The target was a Tox-SHH domain-containing protein from Pseudomonadota, possibly a single domain of a longer chain. Its site was a largely helical surface, with a hydrophobic patch bordered by charged side chains.

Target sequence: MQSHHTIQDAWAKVNVSGYSRGSAPAILLPVSSQHSTVTALRNARRDERLANGQPKWGTSMEDEFRNSYRDLGAAGVSEKCKRKAIKQACKNFVENK

Starting design, a 63-residue minibinder with two helices: MDEIIDRLLDRDDRILEAVEKILKRLERRAGDTPRSRRIAKNILNDIFDFVISEFFPVVRKLQ

Backbone model:
């Protein structure tokens, strides 16, 4: 079982004013390979952006949420868990300035 | 503001849940295959893309 940031910590540090890692939305993934799968997908997108001359963390907030939802699905996380994680993260990022 | 955000998030959660339940019923009828699972995931991803495309702009207007 492994703690997983629903939205990438590195992206949020650059893009979200007032962001704190200690209070960032996270879920516990019961299978450690699920976390590894999401990490690999995140890294592949980052590397593709760099290869195309784009800023490493220049994705929109909307795209970060879209990518997170897709990545969790690709990792085999249940739809109920995905909805819960995303709802928590949405609320956190709109209520924290 | 928080009440409006909570209502929007609850609505979006119910939409996604309803679509998932419909897709699970269809998969039971059509057979649970790798292809049918992939199609269901793609549909859910498309619904989510729409939900997010509405959520953040609405919240920004309220702030």
């Amino acid at each position: 079982m492994q703690s997983h940031h629903t939205i990438q910590d590195a992206w949020a540090k650059v893009n979200v004013s007032g962001y704190s890692r200690g209070s960032a939305p996270a879920i516990l993934l019961p299978v450690s390979s699920q976390h590894s799968t999401v990490t690999a997908l995140r890294n592949a997108r980052r590397d593709e952006r760099l290869a195309n001359g784009q800023p490493k963390w220049g994705t929109s907030m909307e795209d970060e949420f879209r990518n997170s939802y897709r990545d969790l699905g690709a990792a085999g996380v249940s739809e109920k868990c995905k909805r819960k994680a995303i709802k928590q993260a949405c609320k956190n990022f709109v209520e924290n300035k | 503001m928080d009440e409006i955000i909570d209502r929007l998030l609850d609505r979006d959660d119910r939409i996604l849940e309803a679509v998932e339940k419909i897709l699970k019923r269809l998969e039971r009828r059509a057979g649970d295959t790798p292809r049918s699972r992939r199609i269901a995931k793609n549909i859910l991803n498309d619904i989510f893309d729409f939900v997010i495309s509405e959520f953040f702009p609405v919240v920004r207007k309220l702030q």

All structures and binding outcomes here were computed, not measured. Each candidate carried several swaps in the binder and was compared with the working design, the best one up to that point.

## Candidate 1

I5V, E17Q and D49Y changed residues that touched target V94, R83 and R66, respectively; D49 also formed a salt bridge with target R70. The candidate was predicted to bind much worse and was dropped. No reliable pose emerged, but losing the acid beside two arginines was a plausible cause.

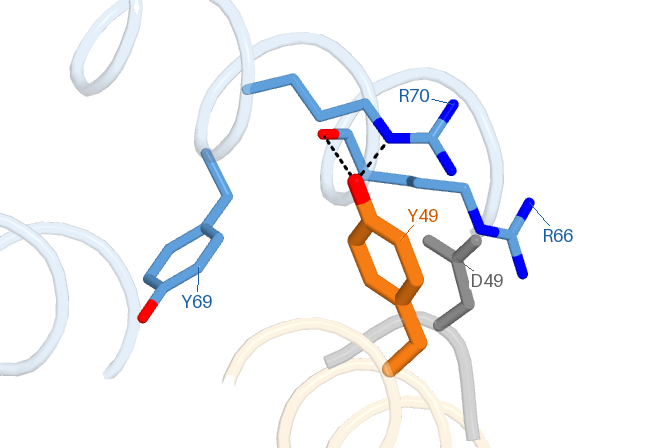
D49Y near target R66, Y69 and R70, with the old side chain gray, the new one orange and target residues blue. Only one of the repeated predictions is pictured each time, with dashes for its possible hydrogen bonds; some don't hold up in repeat predictions, and the text doesn't count them.

## Candidate 2

D10H replaced the salt-bridge partner of target K87, while F56L and V59T altered residues resting on target V94. F56 also covered target M61, E62, F65 and C90. The predicted effect was strongly negative. The pose was uncertain; weaker charge pairing and thinner hydrophobic cover could both have contributed.

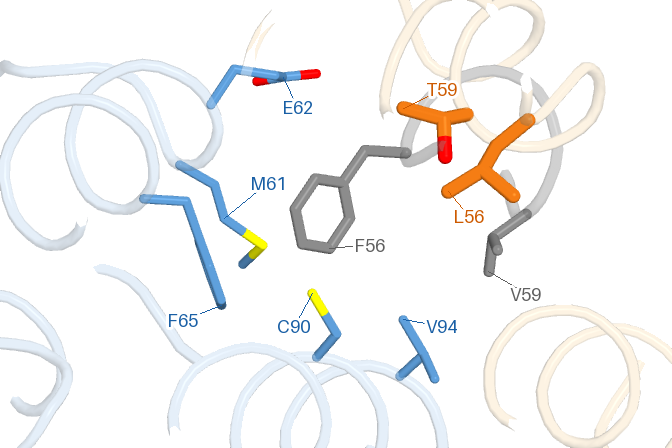
F56L and V59T, overlaid on the earlier pose, near target F65, C90 and V94.

## Candidate 3

L16W and E20N changed neighbors of target R83, which E20 paired with while touching target E79. D49W replaced the acid beside target R66 and R70. The swaps were predicted to destabilize the complex severely. With no dependable pose, added bulk and lost acids remained only suspects.

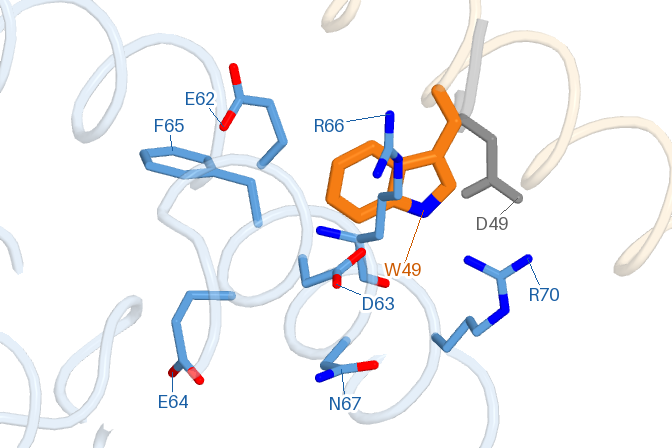
D49W, overlaid on the earlier pose, near target R66 and R70.

## Candidate 4

L9Q altered a leucine lying against target K87, C90 and K91, and E17M and E20T removed acids by target R83. Predicted binding was far worse. The binder could not be placed reliably, perhaps because it had lost both nonpolar packing and negative charge.

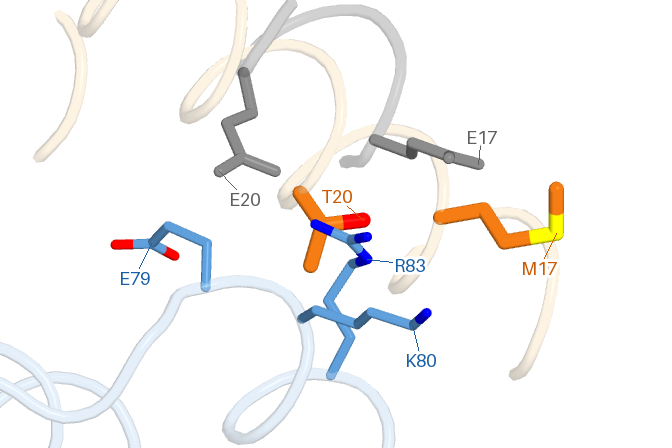
E20T and E17M, overlaid on the earlier pose, near target E79 and R83.

## Candidate 5

L23N changed a helix 1 residue without steady target contact, and K41R replaced a helix 2 lysine hydrogen-bonded to the backbone of target G73. The pair was predicted to be tolerated, with no clear gain, and was not kept. R41 leaned against target G73, while binder Q63 lost its hydrogen bond to the backbone of target V94. Arginine's similar length and charge probably suited the position.

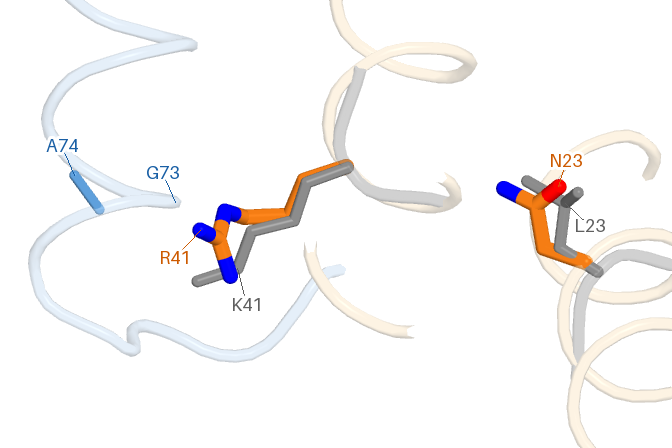
K41R and L23N, with target G73 and A74.

## Candidate 6

E17A shortened a residue touching target R83, and D46P replaced one that only grazed target R70. Together they were predicted to be very damaging. No credible pose resulted. Proline lacks the backbone NH that a helix needs and may have disrupted helix 2.

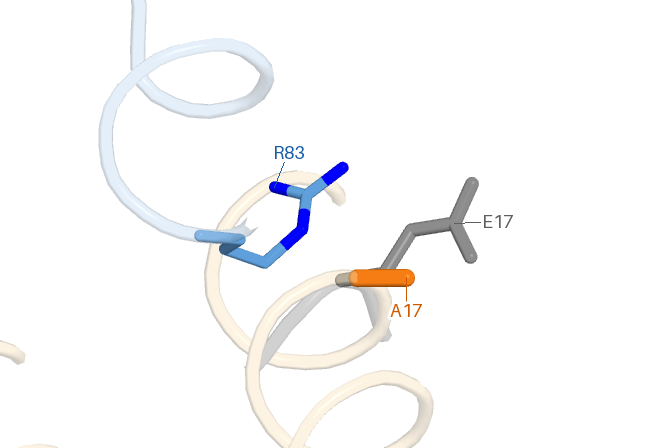
E17A, overlaid on the earlier pose, near target R83.

## Candidate 7

D49E lengthened the partner of target R70, F55W enlarged a ring on target C90 and V94, and Q63D replaced the residue hydrogen-bonded to that valine's backbone. The predicted effect was sharply negative and the pose unresolved. Even swaps that preserved charge or aromaticity may have fitted poorly.

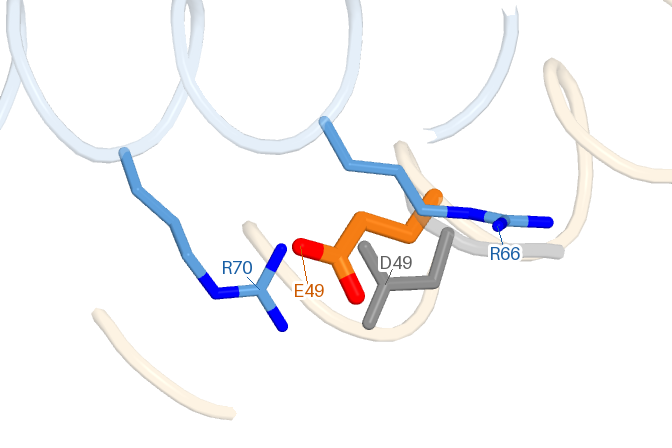
D49E, overlaid on the earlier pose, near target R66 and R70.

## Candidate 8

D6E and N45T changed residues that met target K91 and R70, respectively. F48N replaced a ring nestled among target F65, R66, Y69 and I86. This candidate was predicted to bind far worse and had no trustworthy pose. A small polar amide would probably have left that hydrophobic patch unfilled.

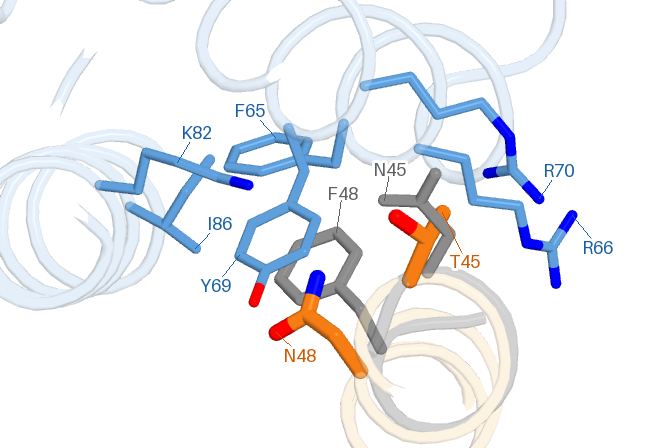
F48N and N45T, overlaid on the earlier pose, near target F65, Y69, R70 and I86.

## Candidate 9

E17Y and E20Y replaced acids beside target R83, and F56L shrank the ring over target M61 and F65. The combination was predicted to destabilize the complex greatly, so the starting design remained the working design. The pose was unreliable, leaving lost charge and reduced packing as possible causes.

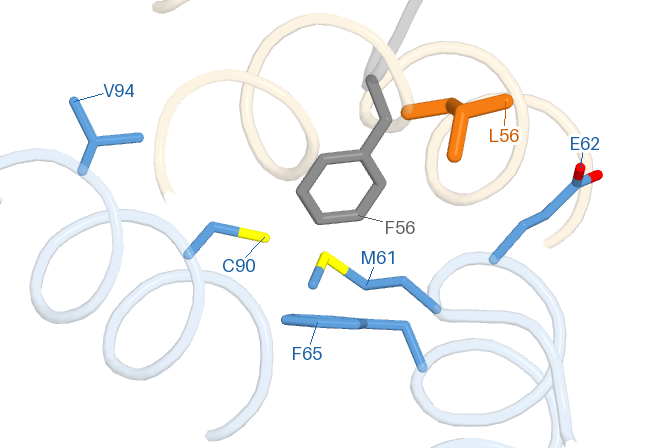
F56L near target M61, F65, C90 and V94.

## Candidate 10

E20D shortened the acid that touched target E79 and paired with target R83. K41R changed the contact with target G73, and F50R replaced a ring with no steady target contact. The candidate was predicted to bind better and became the working design.

D20 stayed against target E79 but lost the salt bridge, R41 lay on target G73 and A74, and binder S53 gained a hydrogen bond to target R66. That bond may have helped, though no single swap could be credited.

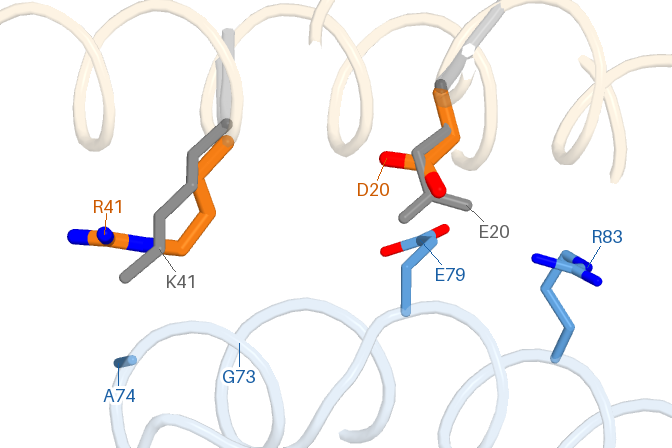
E20D and K41R near target G73, A74, E79 and R83.

## Candidate 11

D13E lengthened a salt-bridge partner of target R83, R41N shortened the residue on target G73 and A74, and F56Y added a hydroxyl to the ring on target M61, E62 and F65. The set was predicted to be highly damaging. No firm pose was found; altered reach or a buried hydroxyl might have been responsible.

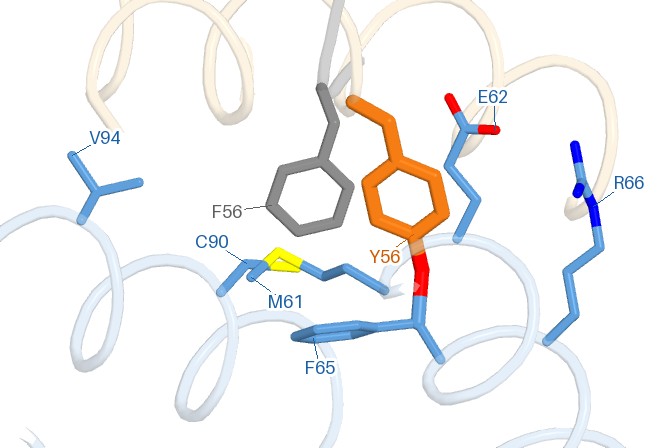
F56Y near target M61, E62 and F65.

## Candidate 12

F48H changed the ring against target F65, Y69 and I86, and D49E extended the acid paired with target R70. Binding was predicted to be much worse, with no settled pose. Histidine may have been too polar, or glutamate too long.

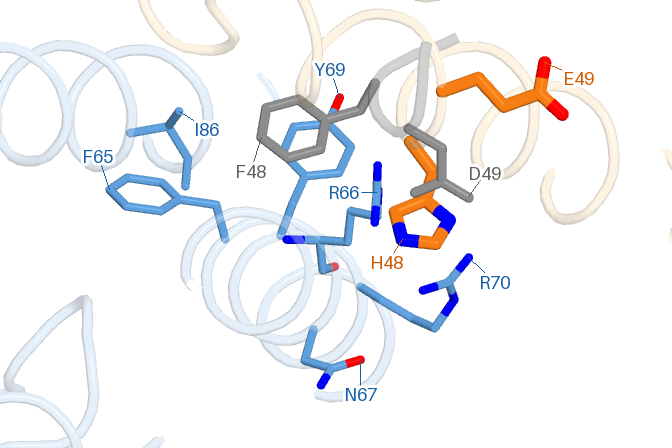
F48H and D49E, overlaid on the earlier pose, near target F65, Y69, R70 and I86.

## Candidate 13

R41Y replaced the contact with target G73 and A74, and D49S removed the charge facing target R66 and R70. The predicted effect was heavily negative. Although the pose was uncertain, serine could not have kept the salt bridge, which may explain the loss.

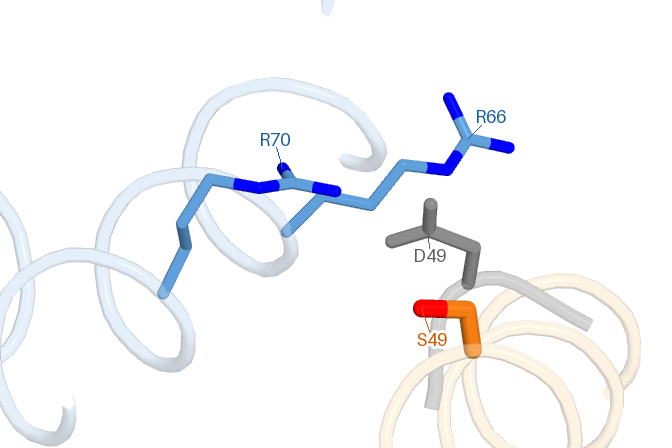
D49S, overlaid on the earlier pose, near target R66 and R70.

## Candidate 14

L16V trimmed a contact with target R83. F48E and F55H replaced the rings on target F65 and I86 and on target C90 and V94, respectively. The swaps were predicted to destabilize the complex badly and gave no reliable pose. Polar groups probably suited these nonpolar surfaces poorly.

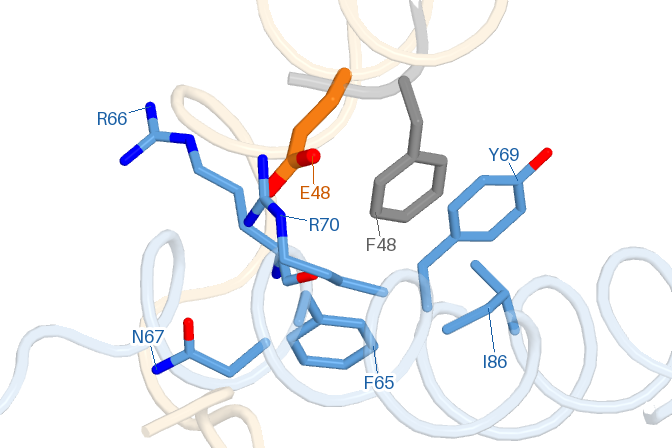
F48E, overlaid on the earlier pose, near target F65, Y69 and I86.

## Candidate 15

L9R changed the leucine on target K87, C90 and K91, F55W enlarged the ring on target C90 and V94, and F56A removed the ring on target M61 and F65. Predicted binding was again far worse, and the placement doubtful. Arginine near lysines could have been repelled, and alanine could have left a gap.

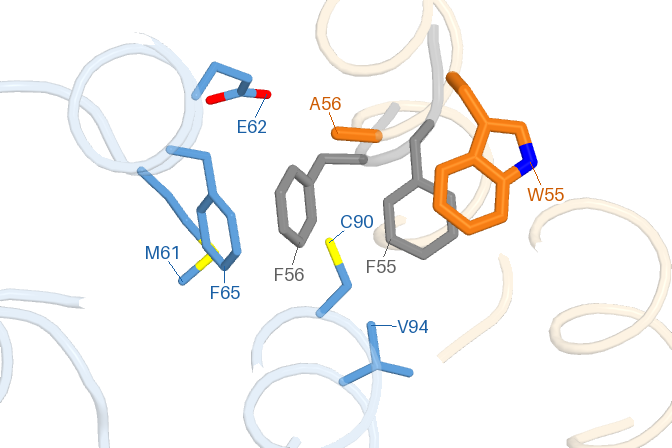
F56A and F55W, overlaid on the earlier pose, near target M61, F65, C90 and V94.

## Candidate 16

D6Q neutralized the salt-bridge partner of target K91, and E27I changed a helix 1 residue with no lasting target contact. The pair was predicted to be advantageous and was carried forward. Q6 hydrogen-bonded to target K91, I27 stayed off the interface, and binder D20 gained a salt bridge with target R83. One charge pair was thus traded for another, which did not clearly explain the gain.

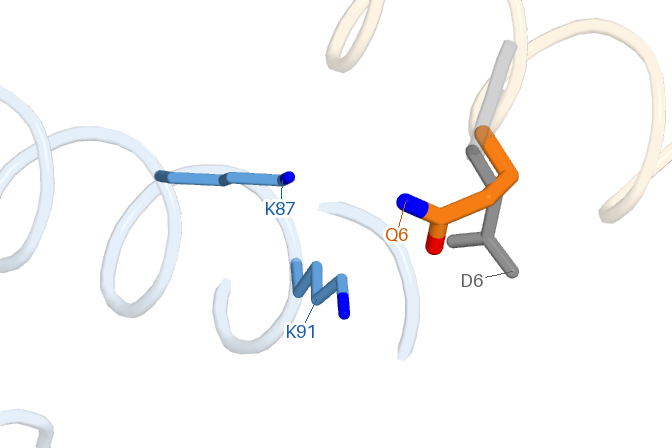
D6Q near target K87 and K91.

## Candidate 17

E17A shortened the residue against target R83, while A30Q and I47V changed residues without steady target contacts. The predicted effect was neutral, and the working design stood. A17 still touched target R83, suggesting that this acid was dispensable and that the proline had been the larger problem in candidate 6.

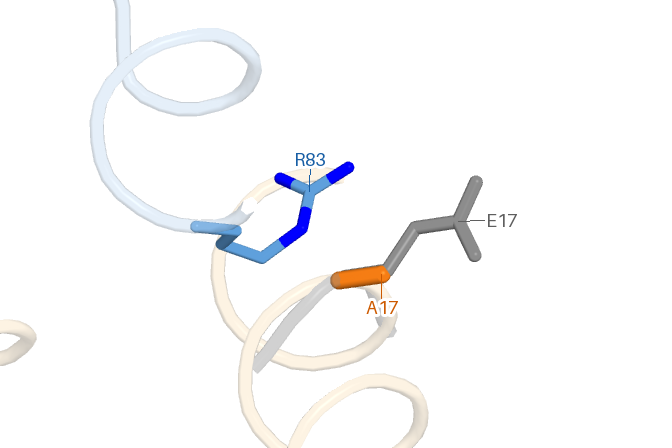
E17A near target R83.

## Candidate 18

D12N in helix 1 and S36A and V51L in helix 2 changed residues that had no regular contact with the target. They were predicted to stabilize the complex and entered the working design. None gained a contact, but binder M1 now rested on target V94. Alanine and leucine favor helices more than serine and valine do, so the benefit may have been indirect.

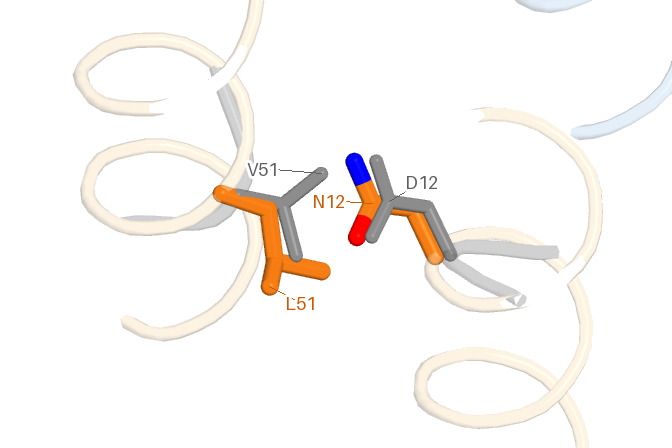
D12N and V51L, with no target residue close enough to be drawn.

## Candidate 19

L16Y, N45F and F56M changed the residues against target R83, target R70, and target M61, E62 and F65, respectively. The candidate was predicted to bind much worse and was discarded.

The pose shifted. Y16 added a hydrogen bond to target E79, F45 spread onto target R66 and Y69, and M56 kept the old neighbors. However, binder D10 lost its salt bridge with target K87, binder E17 and D20 lost packing contacts, and binder D2 came near the like-charged target E95. The larger rings may have displaced helix 1, outweighing the new contacts.

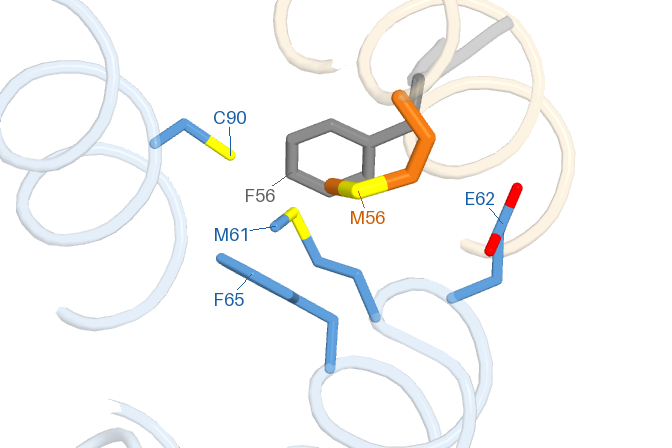
F56M near target M61, E62, F65 and C90.

## What the predictions favored

Candidate 18 was the best overall, with a confidently modelled interface and far better predicted binding than the start. It carried D6Q, D12N, E20D, E27I, S36A, K41R, F50R and V51L.

Final sequence: MDEIIQRLLDRNDRILEAVDKILKRLIRRAGDTPRARRIARNILNDIFDRLISEFFPVVRKLQ

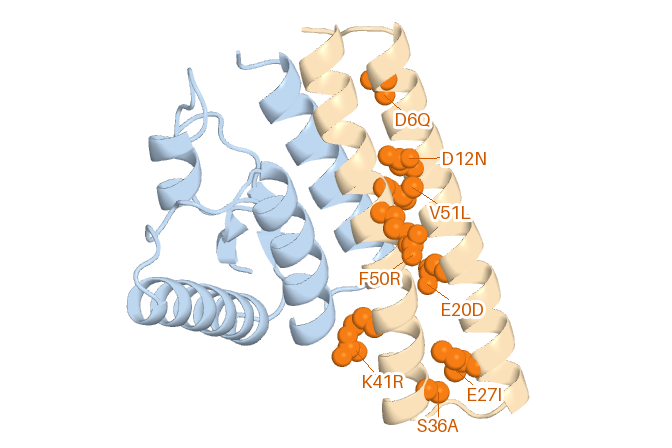
The final complex, with the target pale blue, the binder pale orange and side chains that differ from the start as orange spheres.

Because swaps always came in groups, each position's preference was an inference. The predictions favored phenylalanines at binder positions 48, 55 and 56, covering target M61, F65, Y69, I86, C90 and V94, supported by the nonpolar I5, L9, L16, I52 and V59. Around that core, they favored binder acids facing target bases: D10 with K87, D13 and D20 with R83, and D49 with R70. Binder R60 supplied the opposite pairing, with target E62.

Binder positions 6 and 17 could do without their charge, position 41 accepted lysine or arginine, and every predicted gain included a swap away from the contact surface. The changes to avoid were a proline within helix 2 and any replacement of binder L9, L16, F48, D49, F55 or F56, since even similar side chains there appeared only in candidates predicted to bind far worse.